# Mutating a minibinder against quinol monooxygenase YgiN

How does a small helical protein cover a surface that mixes oily side chains with charged ones? Burying nonpolar groups is generally favorable, but taking water away from a charge has a cost. This site on the target, quinol monooxygenase YgiN from Lachnospiraceae, presents both kinds of chemistry to an 87-residue binder. All structures and outcomes here are computed predictions, not measurements.

Target sequence: MLKVVAKLTVKKDKIEEFKKTAEELIKKSNAEEQNIFYTLNQSVEDEQKFAFIECWKDSDALKAHEASEHFTKIFPMLGELAEISAPVELYNEVEY

Starting binder: GSERMAKLLKEFFYNADAEDEEGALEAIRKVFDELDKSNSEEVAKIVTGTAFQLSYFGERLGSRKFLEAAEELKEAIKKIRAEIAAQ

Co-folded model of the target and the binder:
């Protein structure tokens, strides 16, 4: 399974708007057949720091997500509210 | 129209996922060729969203070309926003 951490910095006066704009993206991404979970998380140390933390069956599932209607429609809208300034981290789950 | 613009933006996502940097950047050029330059607010919105997408895929794929394109668009956004504010 593939884990994704995508970090964002949200403009201070846009935090509530960002959460509202992301709501449909979260709901529809969790509804994708090959999604395990899709969450939006706010840092406990800095209210402006957020991360999408996601789990997909594999890299093809992630690519399908990135081509989906909800991603291609909603994700660009977040650009008015936030910036991406760190690597998007991808992890293969270690099985035990 | 806006439907054609949406189709071109989806073409970008497809080519970025295929790791076809040239194809993805060509899709962005087509988006900008289709823009109604007389509508400054719409232009600012589209360019902002495009810069955000390039930043995401630049960081996701480790693409210097995407990150450089994103920075160029961010500079363009500053100019567009300044012109809107001056009106």
């Amino acid at each position: 399974m593939l884990k994704v951490v995508a970090k964002l910095t949200v403009k201070k006066d846009k935090i509530e708007e960002f959460k509202k704009t992301a709501e449909e993206l979260i709901k529809k991404s969790n509804a994708e057949e090959q999604n395990i979970f899709y969450t939006l998380n706010q840092s406990v140390e800095d209210e402006q720091k957020f991360a999408f933390i996601e789990c997909w069956k594999d890299s093809d599932a992630l690519k399908a997500h990135e081509a989906s209607e909800h991603f291609t429609k909603i994700f660009p809208m977040l650009g008015e509210l936030a910036e991406i300034s760190a690597p998007v981290e991808l992890y293969n789950e270690v099985e035990y | 129209g806006s439907e054609r613009m949406a189709k071109l933006l989806k073409e970008f996502f497809y080519n970025a996922d295929a790791e076809d940097e040239e194809g993805a950047l060509e899709a962005i050029r087509k988006v900008f060729d289709e823009l109604d330059k007389s509508n400054s607010e719409e232009v600012a919105k589209i360019v902002t969203g495009t810069a955000f997408q390039l930043s995401y895929f630049g960081e996701r794929l480790g693409s210097r070309k995407f990150l450089e394109a994103a920075e160029e668009l961010k500079e363009a956004i500053k100019k567009i926003r300044a012109e809107i504010a001056a009106q």

The binder's third helix supplies most of the starting interface, with help from the first and fourth. Each step makes one mutation in the best design so far, and only improvements are carried forward.

## F to Y at position 52

Which way does predicted affinity move with F to Y at position 52? Sharply downward. On the binder's third helix, F52 nestles among target residues L8, F75, L78, G79, A82, E83 and I84. With tyrosine, the binder cannot be placed reliably. The added hydroxyl probably suits this largely nonpolar pocket poorly, in size or polarity.

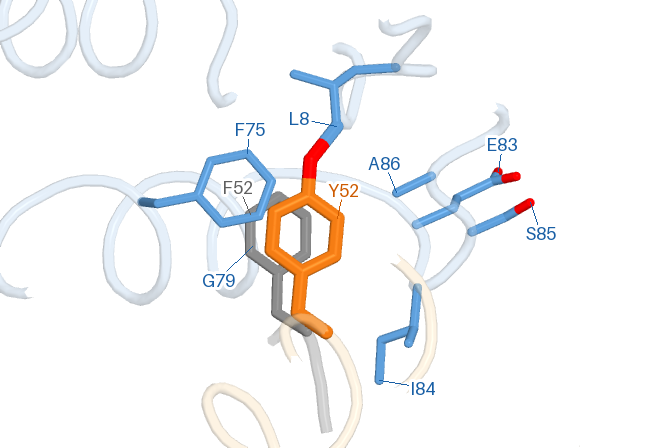
F to Y at position 52, with the old side chain gray, the new one orange, and target residues including L8, F75 and I84 blue. Here and below, any dashes link polar atoms that lie close in one sampled model; the text goes by what most predictions agree on, which may be fewer bonds.

## R to V at position 60

If we introduce R to V at position 60, should the binder improve? No, expect a decline. R60, on the third helix, forms a salt bridge with target E66 and lies against L62 and V88. Short, uncharged valine retains only V88, and nearby contacts shift. Losing the charge pair is a likely cost.

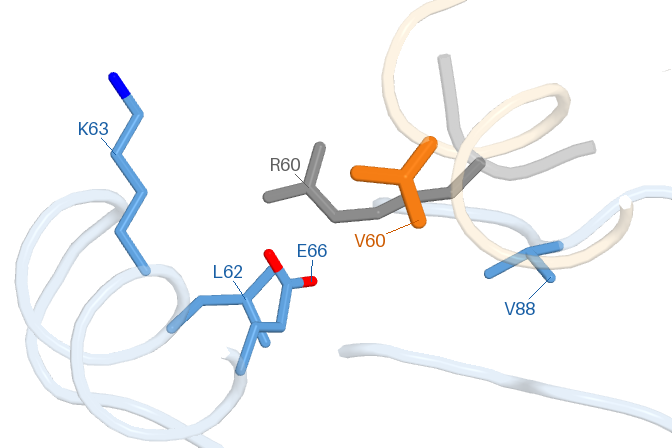
R to V at position 60, with target L62, K63, E66 and V88.

## S to Y at position 55

How does S to Y at position 55 compare with the best design so far? Its predicted affinity falls short. This third-helix serine only grazes target I84, whereas tyrosine rests against it. The added contact does not explain the decline, though the large ring may be awkward to accommodate.

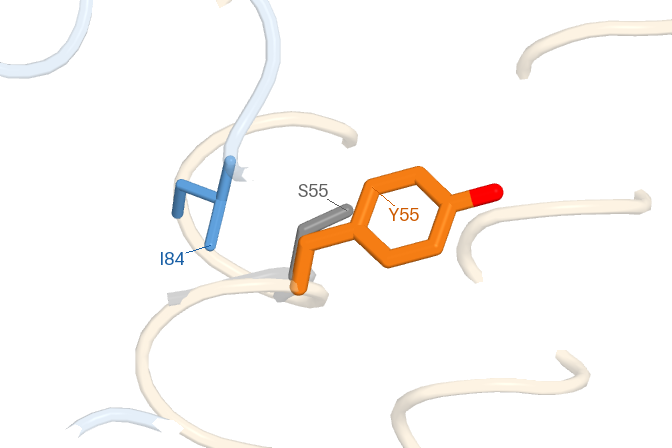
S to Y at position 55, beside target I84.

## R to G at position 60

Can the variant with R to G at position 60 out-bind the best design so far? No, it is predicted to fall far short, and its placement is uncertain. Glycine has no side chain to reach target E66, L62 or V88, and its flexibility may also loosen the helix.

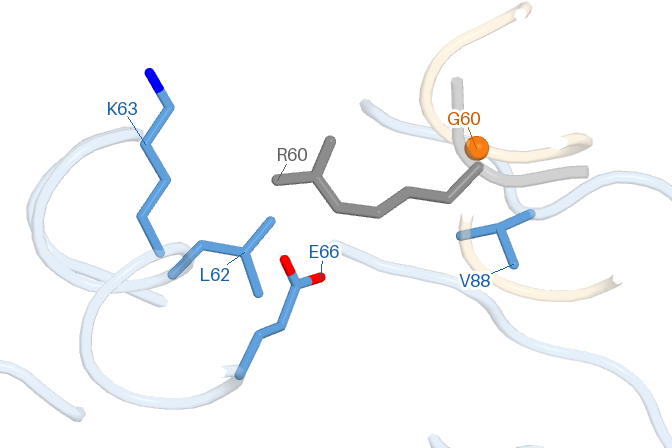
R to G at position 60, with target L62, K63, E66 and V88.

## R to K at position 60

Does R to K at position 60 make a better binder? No, the two are on par in the prediction. Lysine gives up target L62 but preserves the E66 salt bridge and the V88 contact. A long, positive side chain seems to be what matters. Arginine stays.

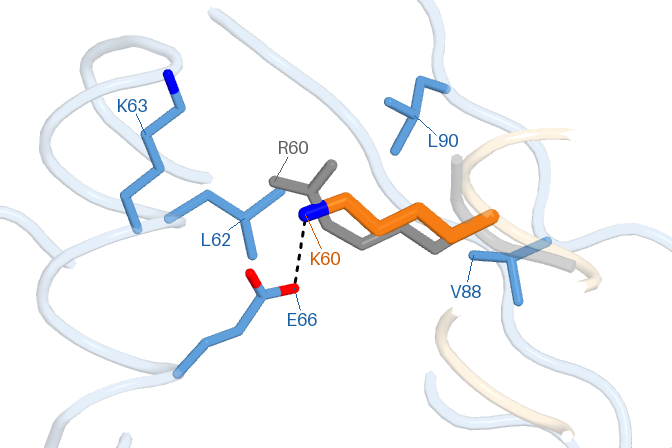
R to K at position 60, with target residues including L62, E66 and V88.

## F to R at position 52

Where does modelled affinity go with F to R at position 52? Steeply down, and no dependable bound arrangement emerges. Arginine would bring a charge to the pocket lined by target L8, F75 and L78, where shedding water is probably too costly.

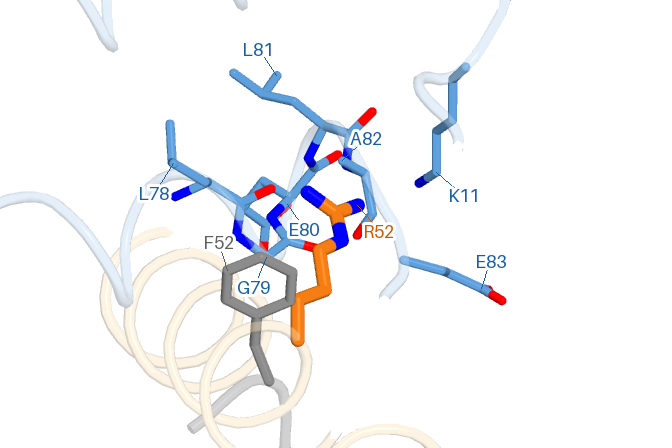
F to R at position 52, laid onto the earlier design's pose, with target residues including L78, G79 and E83.

## K to E at position 45

Should we expect a gain from K to E at position 45? No, expect no meaningful change. Both side chains only brush target E80 from the third helix, which may be why reversing the charge matters so little. Binder T48 loses its hydrogen bond to E80 without evident cost.

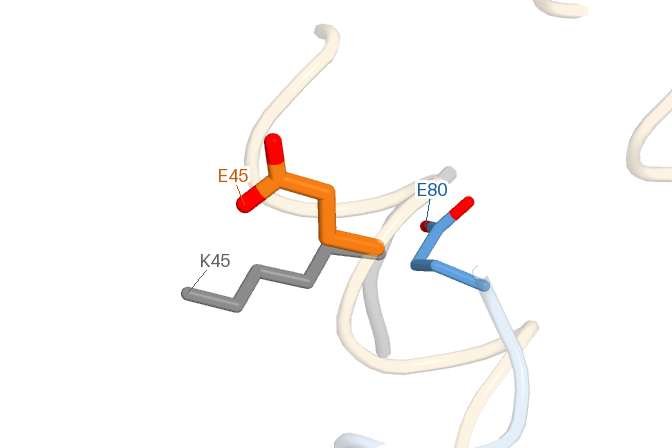
K to E at position 45, near target E80.

## R to M at position 81

How does R to M at position 81 measure up to the best design so far? It falls short in computed affinity. R81 reaches from the fourth helix to form a salt bridge with target E80, while neutral methionine finds no lasting partner. Binder T48 also loses its hydrogen bond, but the previous step tolerates that, so the salt bridge is the likelier cause.

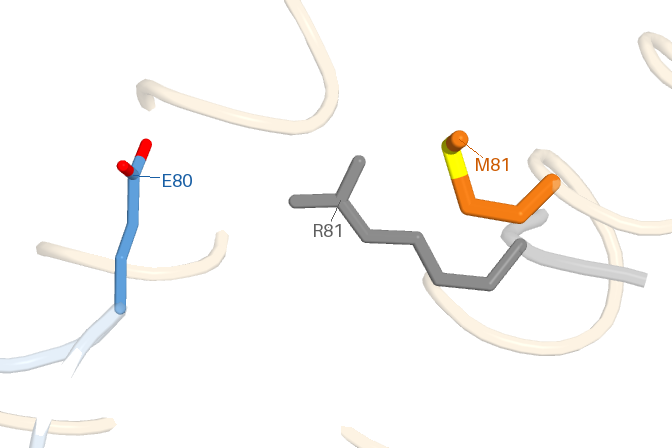
R to M at position 81, with target E80.

## R to H at position 60

Can R to H at position 60 beat the best design so far? No, it is predicted to bind far worse, with no trustworthy placement. Histidine is shorter than arginine or lysine and mostly uncharged at neutral pH, so it probably cannot reproduce their pairing with target E66. Why it fares worse than valine is unclear.

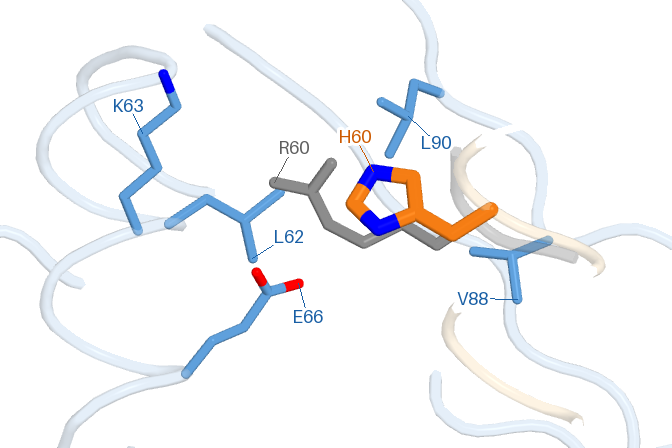
R to H at position 60, with target residues including L62, E66 and V88.

## Y to F at position 56

Is the binder better with Y to F at position 56? No, it is predicted to be poorer. Y56, on the third helix, hydrogen-bonds to target E66 and lies against F71, F75, I84 and V88. Phenylalanine loses E66 and F71, although binder S55 gains contact with target I84. The hydroxyl seems useful here because it has a polar partner.

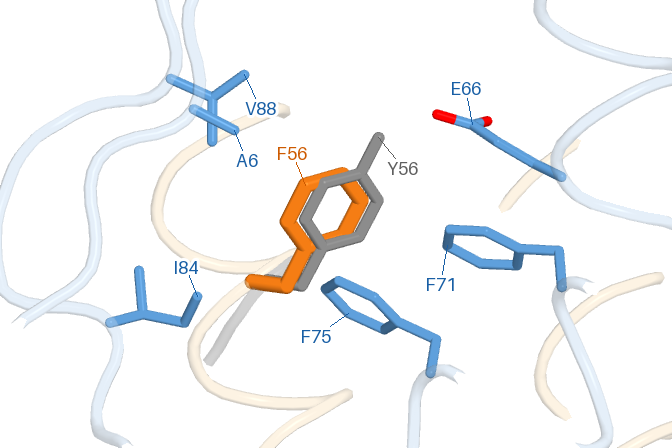
Y to F at position 56, with target residues including E66, F71 and F75.

## D to V at position 17

In which direction does predicted affinity move with D to V at position 17? Upward. On the first helix, D17 holds a negative charge close to that of target E66. Valine instead settles against target K63, E66 and A67, probably trading repulsion for packing. Elsewhere, binder K74 gains a salt bridge with target E83, and binder T48 loses its hydrogen bond. V17 is carried forward.

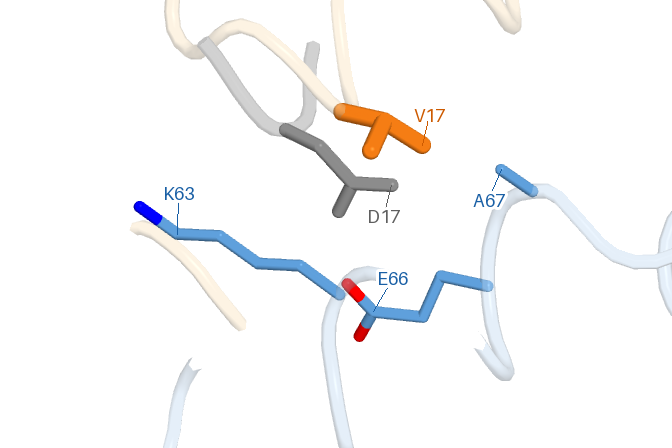
D to V at position 17, with target K63, E66 and A67.

## F to Q at position 52

If we introduce F to Q at position 52, should binding improve? No, expect a large decline. Of the target residues surrounding phenylalanine, glutamine touches only F75 and G79. Binder L9 also leaves target P76, and the salt bridge from binder K74 disappears. Like tyrosine and arginine, glutamine adds polarity to a pocket that appears to prefer a plain hydrophobic ring.

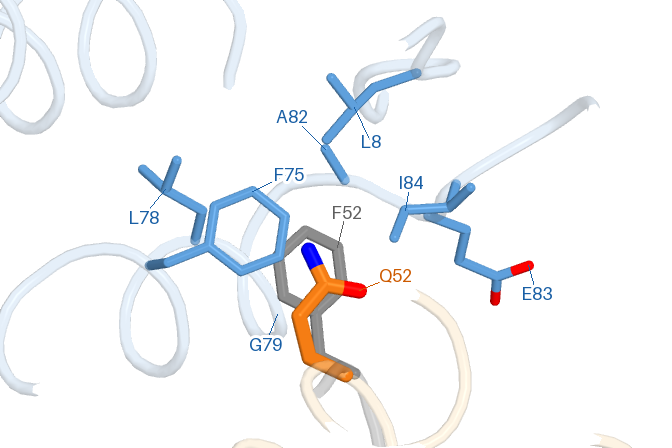
F to Q at position 52, with target residues including L8, F75, G79 and I84.

## Q to M at position 53

How does Q to M at position 53 compare with the best design so far? It comes out ahead in predicted affinity. This third-helix glutamine lies against target F75 and P76. Methionine keeps both and adds F71, and its flexible, nonpolar chain plausibly suits these rings better than an amide does. The gain comes despite losing the salt bridge from binder K74. M53 joins V17.

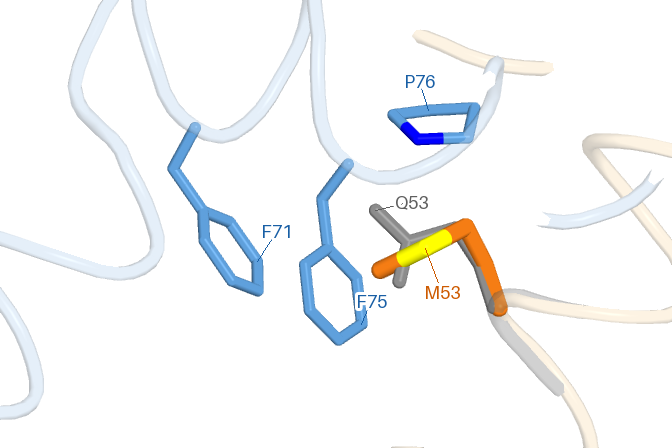
Q to M at position 53, with target F71, F75 and P76.

## F to I at position 13

Can the variant with F to I at position 13 out-bind the best design so far? Yes, it is predicted to. On the first helix, F13 contacts target F71, T72 and P76, while isoleucine keeps only T72. However, binder Y14 now meets target A67, binder T48 regains its hydrogen bond, and binder E41 no longer sits near the like charge of target E80. The smaller side chain may let the binder seat better overall. I13 is kept.

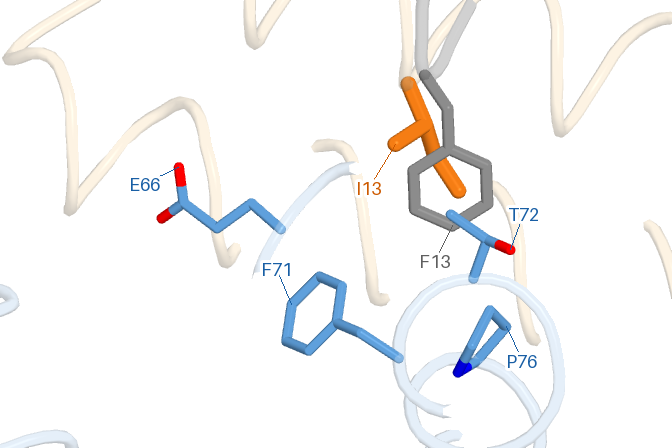
F to I at position 13, with target E66, F71, T72 and P76.

## K to Q at position 45

Does K to Q at position 45 give a better binder? No, the predictions are on par. Glutamine, like lysine, only skims target E80. Binder T48 loses its hydrogen bond and binder E41 is near E80 again, without clear effect. Charge at position 45 appears unimportant, and lysine stays.

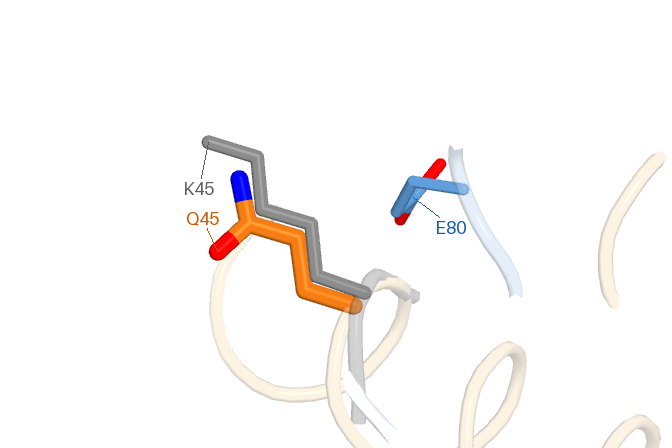
K to Q at position 45, near target E80.

## Y to E at position 14

Which way does computed affinity move with Y to E at position 14? It stays about where it is. This first-helix tyrosine rests on target A67, while glutamate makes no persistent contact. Binder T48 and E41 change as in the previous step. The A67 contact seems dispensable, so it is unlikely to explain the benefit of I13 alone. Y14 remains.

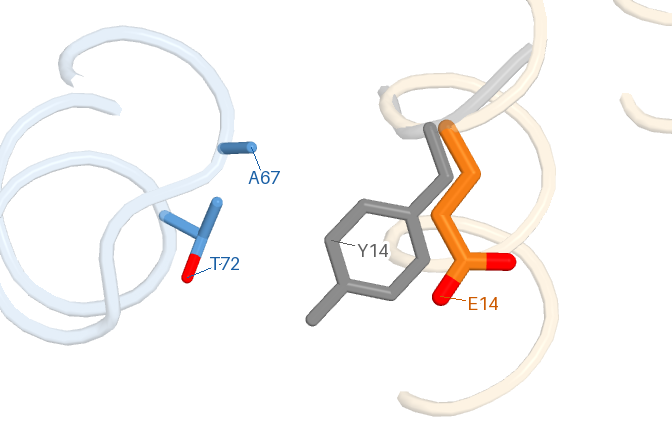
Y to E at position 14, with target A67 and T72.

## I to K at position 13

Should we expect improvement from I to K at position 13? No, expect a steep decline. Lysine still touches target T72 and even hydrogen-bonds to its backbone. Yet binder L9 leaves target P76, binder Y14 leaves A67, and binder V17 exchanges K63 for A67. A long, charged chain may unsettle the first helix's packing by more than a hydrogen bond can repay.

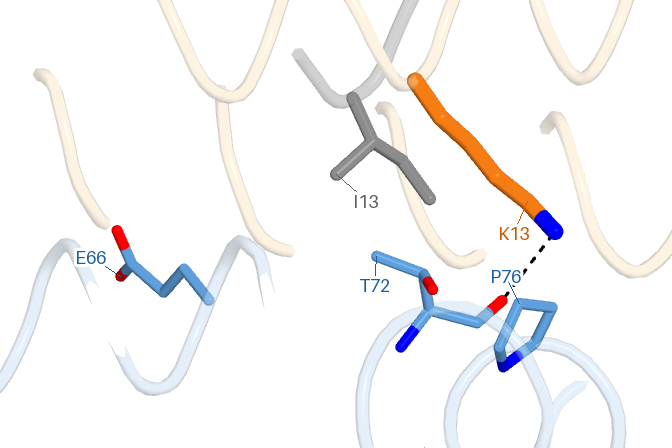
I to K at position 13, with target E66, T72 and P76.

## E to M at position 59

How does E to M at position 59 stand against the best design so far? The two match closely in predicted affinity. From the third helix, either side chain lies along target loop residues I84, A86 and P87. This contact seems indifferent to charge, and glutamate stays.

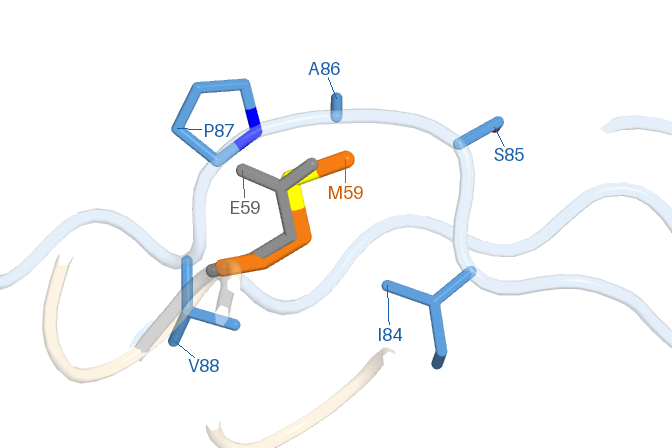
E to M at position 59, with target residues including I84, A86 and P87.

## The design and the target's preferences

The best design overall carries D to V at position 17, Q to M at position 53 and F to I at position 13. It is predicted to bind far better than the start, with a confidently modelled interface.

Final binder: GSERMAKLLKEFIYNAVAEDEEGALEAIRKVFDELDKSNSEEVAKIVTGTAFMLSYFGERLGSRKFLEAAEELKEAIKKIRAEIAAQ

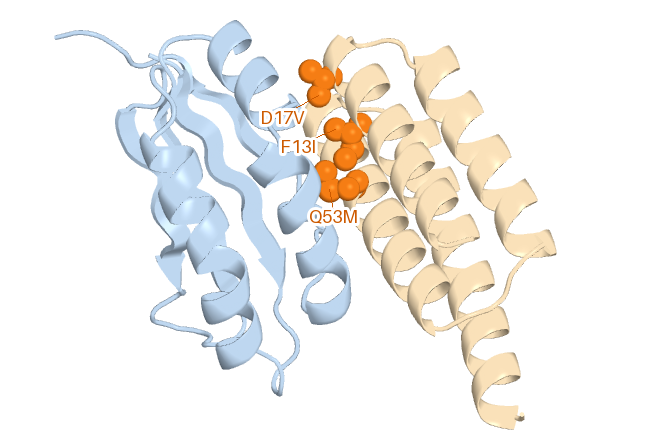
The whole final complex, with the target pale blue, the binder pale orange, and side chains that differ from the start as orange spheres.

The predictions favor a hydrophobic center on the binder's third helix: phenylalanine at position 52 in the target's pocket, and methionine at 53 against target F71, F75 and P76. Around it, they favor partners for the target's acids. Tyrosine at binder position 56 and arginine or lysine at 60 engage E66, while arginine at 81 pairs with E80. On the first helix, they favor modest nonpolar side chains, isoleucine at 13 and valine at 17.

Binder positions 14, 45 and 59 tolerate the replacements tried. The predictions argue against polar groups at 52, lysine at 13, aspartate at 17, a bulky tyrosine at 55, and removing the hydroxyl at 56 or the positive charge at 60 or 81.